Designing a minibinder against an actinomycete ferredoxin

The target is a ferredoxin from Actinomycetes, a member of a family of iron-sulfur proteins that carry electrons. The binding site is mostly loops, where acidic side chains surround a patch of proline, valine, isoleucine and cysteine.

Target sequence: MAFFIAEPCTDIKDMSCVEECPVDCIYEGDRKLYINPVECIDCGACEPVCPVEAITTDRGATPEMASHKPDNARFFYERLPGRDEPLGNPGGAERIGPIGVDTPVISALPRVASTATQGTQVTTEQETR

Starting binder, 67 residues: PSATQRRKQRRWLLKHLAEARNDGEARRDILEYIARLDRLGDSDEELLELGREAAEMLEYNRARANQ

Modelled complex:
């Protein structure tokens, strides 16, 4: 089962996972990194080095993280904003360099996301107490 | 390019070799893959395929060691 990168990577892009991927299948969008699900060899080397714990598989994903699996795939197989063709399977991230755009889902996220990840966005304003 | 994948795959295999210090079968298999990697040409496709084979070998050895 392929690994994917969930929302906590957004606006962080630590890049440690890129250095650990033995097949160089982690690609750089504008705000987030994306794992190519066809090129991924399921080795798991990227998961423990992510400082925001954004990388997982189906088994490890919370429900909120799980919605990002199809979004990682869309980065490669649907047309991205401003591009005429899907990226497909480029065969290595370093050669093609930063893609410079994100999927619509990631692009729509608030620009200054808190370090609290998905599911703990405290925008209640009701502040309470 | 191919040089980046080769470097990253080699580092990955060396990390697994260090983790397998008490498993001679796993160590022999890992060393064989490192040798194959070092002899492989600059084909991105062949490097990816070797990486897939190595990942399967590592999973097999992990499952065996847990039995």
């Amino acid at each position: 089962m392929a690994f994917f990168i969930a929302e906590p990577c957004t606006d962080i892009k630590d890049m440690s996972c890129v250095e650990e991927c033995p097949v160089d299948c982690i690609y750089e969008g504008d705000r987030k990194l994306y794992i190519n699900p066809v090129e991924c060899i399921d080795c798991g080397a990227c998961e423990p080095v992510c400082p925001v714990e954004a990388i997982t598989t189906d088994r490890g994903a919370t429900p909120e993280m799980a919605s990002h699996k199809p979004d990682n795939a869309r980065f490669f197989y649907e047309r991205l904003p401003g591009r005429d063709e899907p990226l497909g399977n480029p065969g290595g991230a370093e050669r093609i360099g930063p893609i410079g755009v994100d999927t619509p889902v990631i692009s729509a996220l608030p620009r200054v996301a808190s370090t609290a990840t998905q599911g703990t966005q405290v925008t209640t304003e009701q502040e309470t107490r | 390019p191919s040089a980046t994948q080769r470097r990253k795959q080699r580092r990955w295999l060396l990390k697994h070799l260090a983790e397998a210090r008490n498993d001679g079968e796993a160590r022999r298999d890992i060393l064989e893959y490192i040798a194959r990697l070092d002899r492989l040409g600059d084909s991105d496709e062949e490097l990816l395929e070797l990486g897939r084979e190595a990942a399967e070998m590592l999973e097999y050895n992990r499952a065996r060691a847990n039995q």

The binder meets this site with its first and third helices. All structures and outcomes here come from computed models of the complex, and none is measured. Each variant is compared with the reference, the best design up to that point.

Does L31->R + L58->V outperform the starting design? The binder's L31, in helix 2, and L58, in helix 3, have no steady contact with the target. It is predicted to underperform, and the model cannot place it reliably on the target. The leucines may support the binder's own fold, but neither mutation is tested alone.

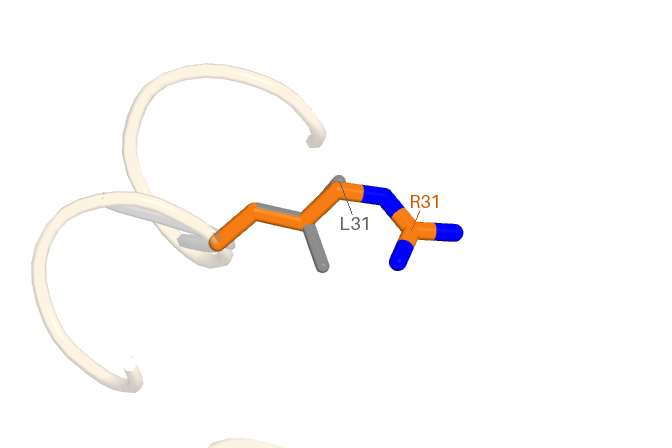
L31->R overlaid on the reference pose, with the old side chain gray and the new one orange; target residues, blue in these close-ups, are too distant to appear. Dashes in these pictures mark polar contacts in a single prediction; the text goes by what most predictions agree on, which may be fewer bonds.

Should E49->R go forward for affinity maturation? E49 sits in helix 3 without a lasting target contact. It is optional, as predicted binding is about the same. The arginine finds no partner either, and the binder's R11 salt bridge to target E20 and A55 packing on target I41 drop out at little apparent cost. E49 stays.

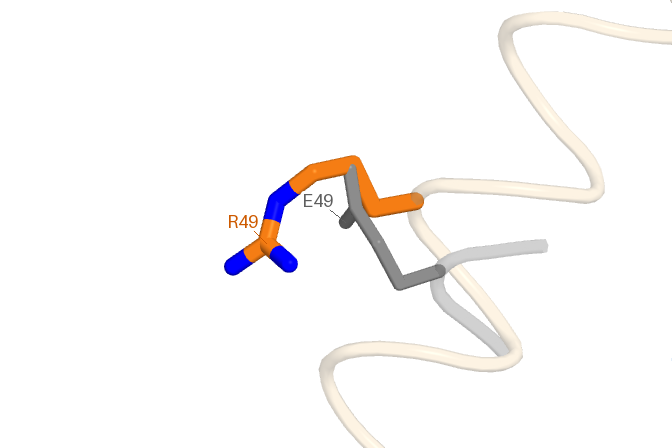
E49->R, with no target residue near enough to draw.

Would T4->Y + A55->N hold the target more firmly? In helix 1, T4 hydrogen-bonds to and packs against target E94, while A55 in helix 3 rests on target I41. Yes, much more firmly in the prediction, and this becomes the reference. Y4 spans target E19 and E94, hydrogen-bonding to E19. N55 bonds to the backbone of target I41 and packs against I41 and C43. The binder's S2 also gains a hydrogen bond to target E94, and its Q5 shifts to target D24. Both larger side chains plausibly help, but their shares are unknown.

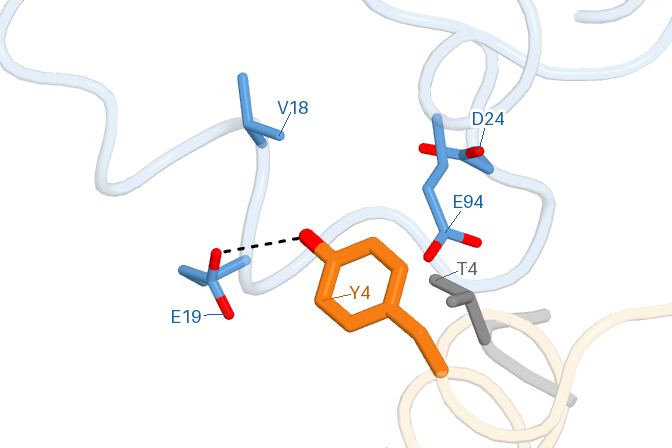
T4->Y with target V18, E19, D24 and E94.

Is Q5->E an upgrade or a downgrade? Q5, in helix 1, now touches and hydrogen-bonds to target D24. It is a large predicted downgrade. Glutamate still lies against D24, but replaces a hydrogen-bond donor with a negative charge, so repulsion is the likely cause.

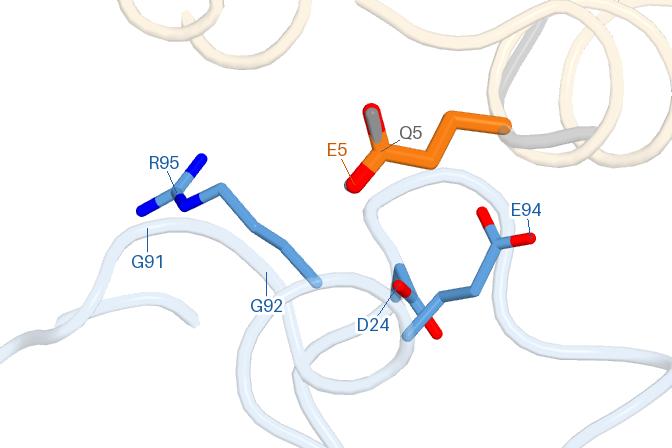
Q5->E with target D24, G91, G92, E94 and R95.

Does S2->N beat the reference? S2, in the loop before helix 1, hydrogen-bonds to target E94. No, its predicted binding is far worse. Asparagine only grazes target G91 and R95, and the binder's Y4 and Q5 lose their bonds to target E19 and D24. The larger side chain may unsettle the start of the helix.

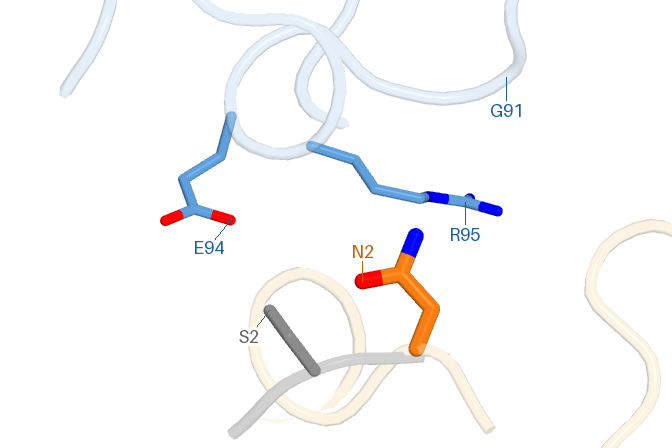
S2->N with target G91, E94 and R95.

Does W12->I belong in the next round? W12, in helix 1, covers target P22, I41 and C43. No, it is predicted to undermine binding severely, leaving no dependable pose. Isoleucine is hydrophobic too, but probably too small to span the patch beneath the tryptophan ring.

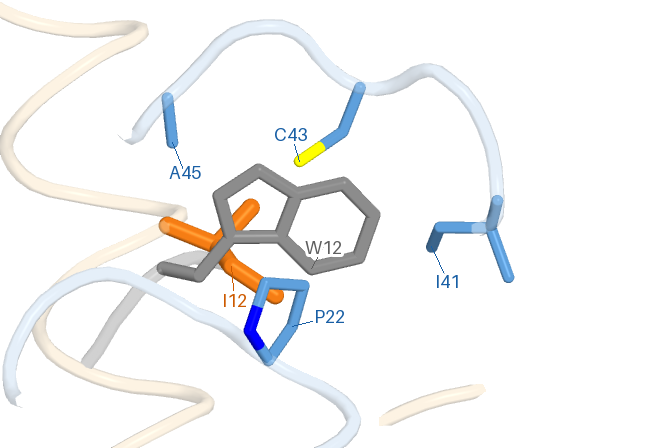
W12->I with target P22, I41, C43 and A45.

Would K15->M tighten the grip? K15, further along helix 1, forms a salt bridge with target E20. No, the modelled grip is about as firm, and K15 stays. Methionine makes no steady target contact, which suggests that this salt bridge contributes little.

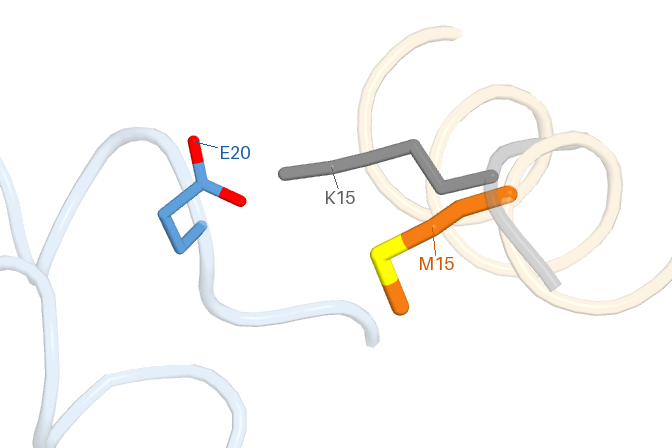
K15->M with target E20.

Is N55->S a step up or down? N55 bonds to the backbone of target I41 and packs against I41 and C43. It is a large step down in predicted binding. Serine keeps the backbone bond but loses the packing, and the binder's S2 and Y4 lose their hydrogen bonds too. Asparagine's extra bulk appears to matter here.

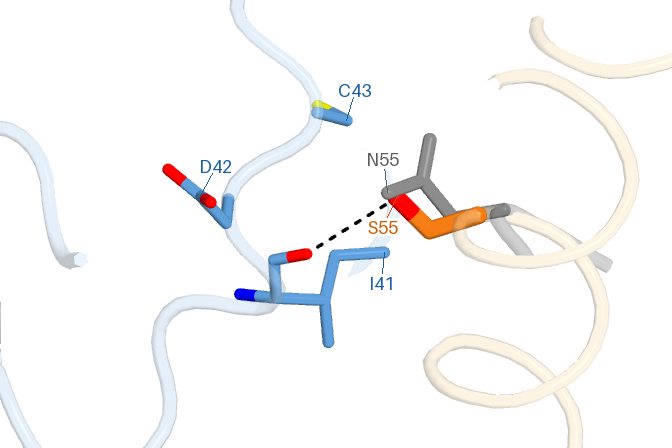
N55->S with target I41, D42 and C43.

Is R52->M an improvement on the reference? R52, in helix 3, bonds to the backbone of target V38 and lies against I41. No, predicted performance is on par, so R52 stays. Methionine gives up the hydrogen bond but still packs on I41, suggesting that a long side chain suffices without the charge.

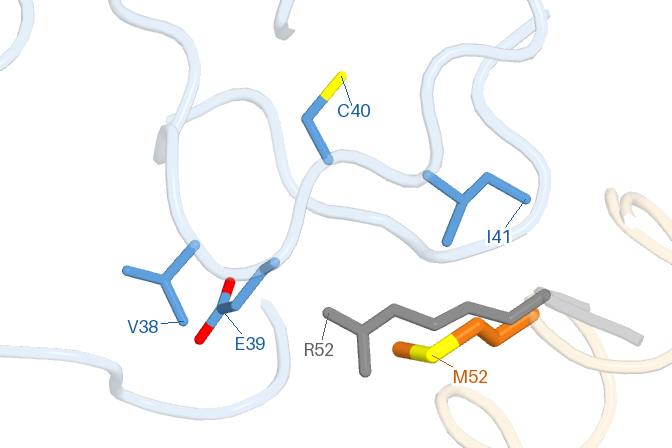
R52->M with target V38, E39, C40 and I41.

Should Q5->M + K15->L be carried forward? Q5 hydrogen-bonds to target D24, and K15 pairs with target E20. No, the pair is predicted to weaken binding sharply. M5 packs against target V23 instead of D24, and L15 has no steady partner. Since K15->M is tolerated, the loss of glutamine's polar tip is the likelier culprit, though this variant cannot separate the mutations.

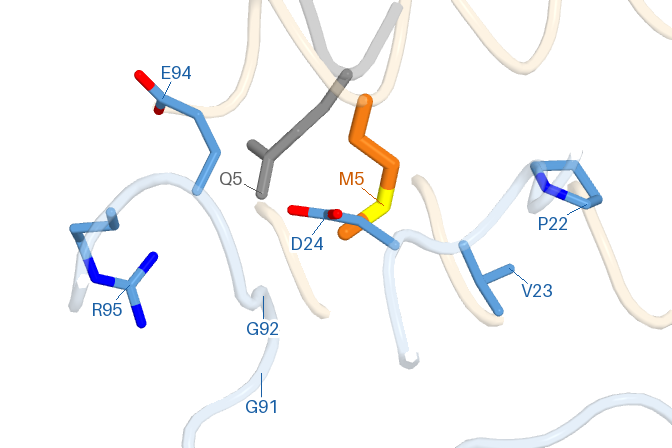
Q5->M with target P22, V23, D24, G91, G92, E94 and R95.

Does R11->Y leave the target more tightly bound? R11, in helix 1, makes a salt bridge with target E20. No, far less tightly according to the model, which finds no convincing placement. Tyrosine removes a positive charge beside target E19 and E20, and its rigid ring may fit poorly. The salt bridge alone is an incomplete explanation, since the E49->R variant loses it without evident harm.

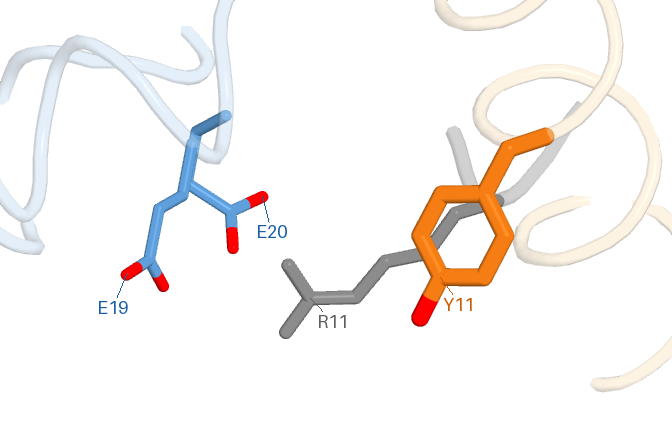
R11->Y with target E19 and E20.

Is L47->M a gain or a loss? L47, in helix 3, just brushes target V23. It is neither, a sideways move in predicted binding, and L47 remains. Methionine only skims target P22, apparently trading one marginal contact for another.

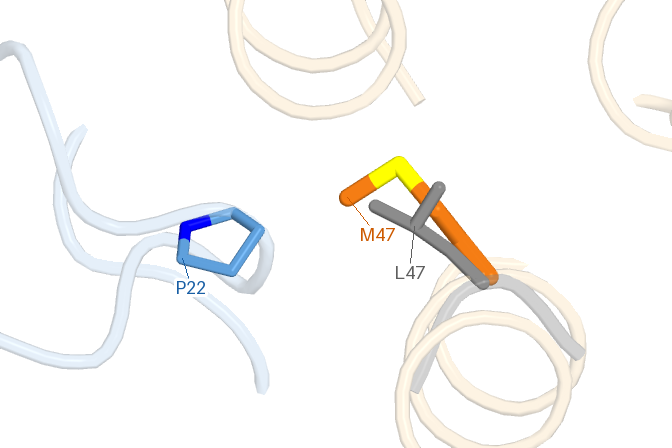
L47->M with target P22.

Does S2->D do better than the reference? The serine is hydrogen-bonded to target E94. No, it is predicted to do far worse. Aspartate makes only glancing contact with target R95, and the binder's Y4 and Q5 again lose their bonds to target E19 and D24. Charge repulsion may contribute, but neutral asparagine has a similar effect, which points to size or the loss of the hydroxyl.

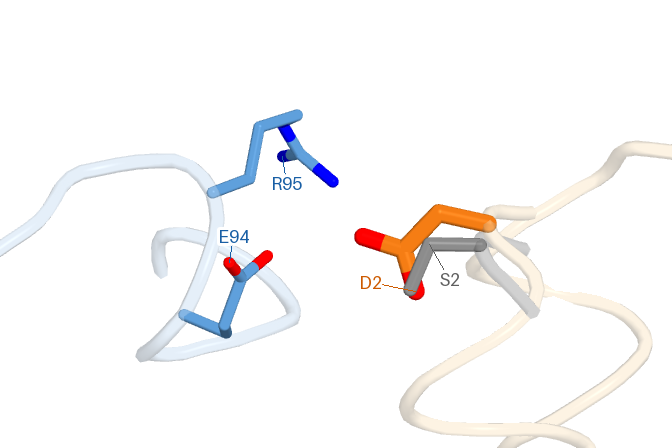
S2->D with target E94 and R95.

Is Y4->N + W12->F worth keeping? Y4 contacts target E19 and E94, and W12 covers target P22, I41 and C43. No, predicted binding falls steeply. N4 bonds to E94 but no longer reaches E19, while F12 keeps P22 and C43 and exchanges I41 for target A45. The binder's Q5 also leaves target D24. Either smaller side chain could be responsible.

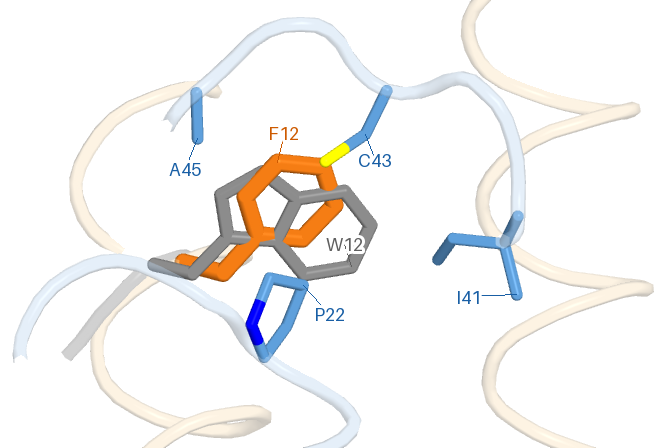
W12->F with target P22, I41, C43 and A45.

Would D44->K make a firmer complex? D44, in helix 3, forms a salt bridge with target R95. No, the predicted complex is much weaker. Lysine bonds to the backbone of target P90 instead, and the binder's S2 and Q5 lose their holds on target E94 and D24. Although the site is largely acidic, this position faces an arginine, so reversing its charge probably turns attraction into repulsion.

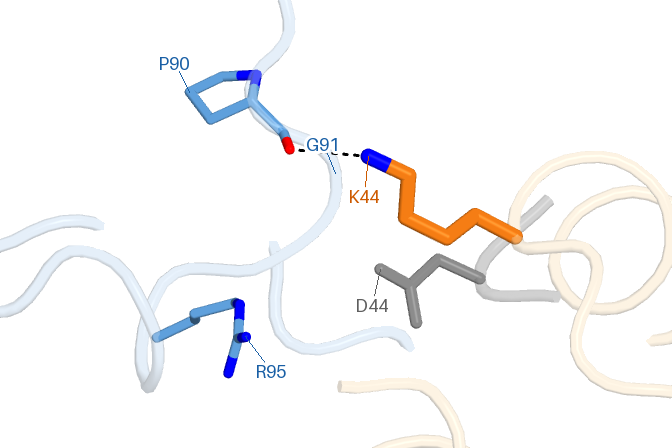
D44->K with target P90, G91 and R95.

Is Q9->M an upgrade or a downgrade? Q9, in helix 1, packs against target P22 and bonds to its backbone. It is a predicted upgrade and becomes the reference. Methionine keeps the packing, and its nonpolar chain may suit the proline ring better. The binder's Q5 and K8 gain bonds to the backbone of target G91 and C21, respectively, and its Y4 moves from target E19 to D24. The S2 bond to target E94 disappears, so it is evidently not essential. Similar shifts occur with N55->S, so they cannot by themselves explain the gain.

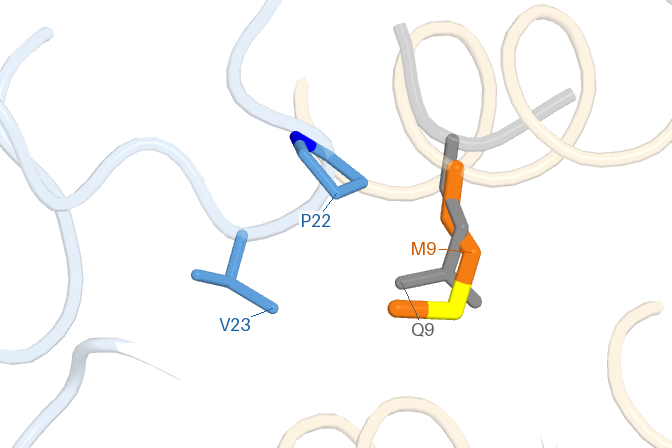
Q9->M with target P22 and V23.

Does L47->F outperform this reference? Here L47 has no steady contact with the target. Yes, it is predicted to bind better, and it takes over as the reference. Phenylalanine packs against target V23, while the binder's Q5 gains a bond to that valine's backbone and its K8 settles against target D24. The ring probably fills a gap that leucine and methionine leave open.

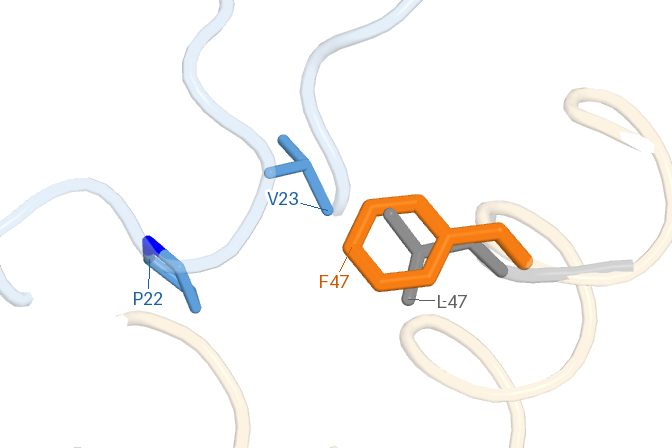
L47->F with target P22 and V23.

Should Q5->W go forward? Q5 now bonds to the backbone of target V23 and G91 and lies against D24. No, it is predicted to hurt binding badly. Tryptophan keeps the V23 bond and packs against target V23, D24, G91 and G92, but the G91 bond goes, as does the binder's M9 packing on target P22. Its bulk may displace the helix, and like glutamate and methionine it lacks glutamine's amide.

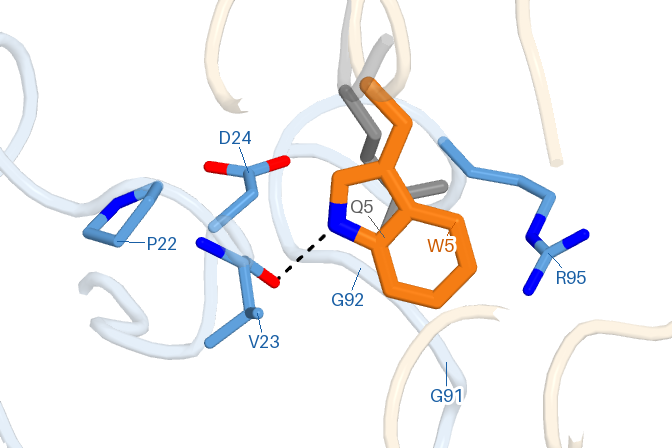
Q5->W with target P22, V23, D24, G91, G92 and R95.

The best design overall carries T4->Y + Q9->M + L47->F + A55->N. It is predicted to bind far better than the start, with a confidently modelled interface.

Final binder: PSAYQRRKMRRWLLKHLAEARNDGEARRDILEYIARLDRLGDSDEEFLELGREANEMLEYNRARANQ

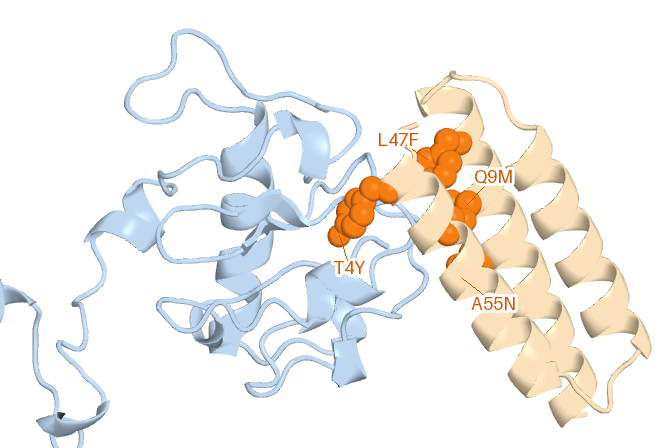
The final complex, with the target pale blue, the binder pale orange and the side chains that differ from the start as orange spheres.

The predictions favor a binder that covers the target's P22, V23, I41 and C43 with sizeable side chains. That means tryptophan at binder position 12, methionine at 9, phenylalanine at 47, and an asparagine at 55 that both packs and bonds to the target backbone. The binder's L48 also lies against target V23, though it is never varied.

Around that patch, the models favor the binder's Q5 for bonding to the target's loops, R11 beside target E19 and E20, an acidic residue at 44 facing target R95, and a small serine at 2. Tyrosine at 4 rests on target D24 and E94, but its benefit is seen only alongside N55. The binder's K8 pairs with target D24 and is untested, while positions 15, 49 and 52 each tolerate the substitution tried alone there.

The predictions argue against placing like charges beside target D24 or R95, shrinking binder positions 12 or 55, enlarging 2, replacing Q5 or R11, and assuming that leucines away from the interface are free to change.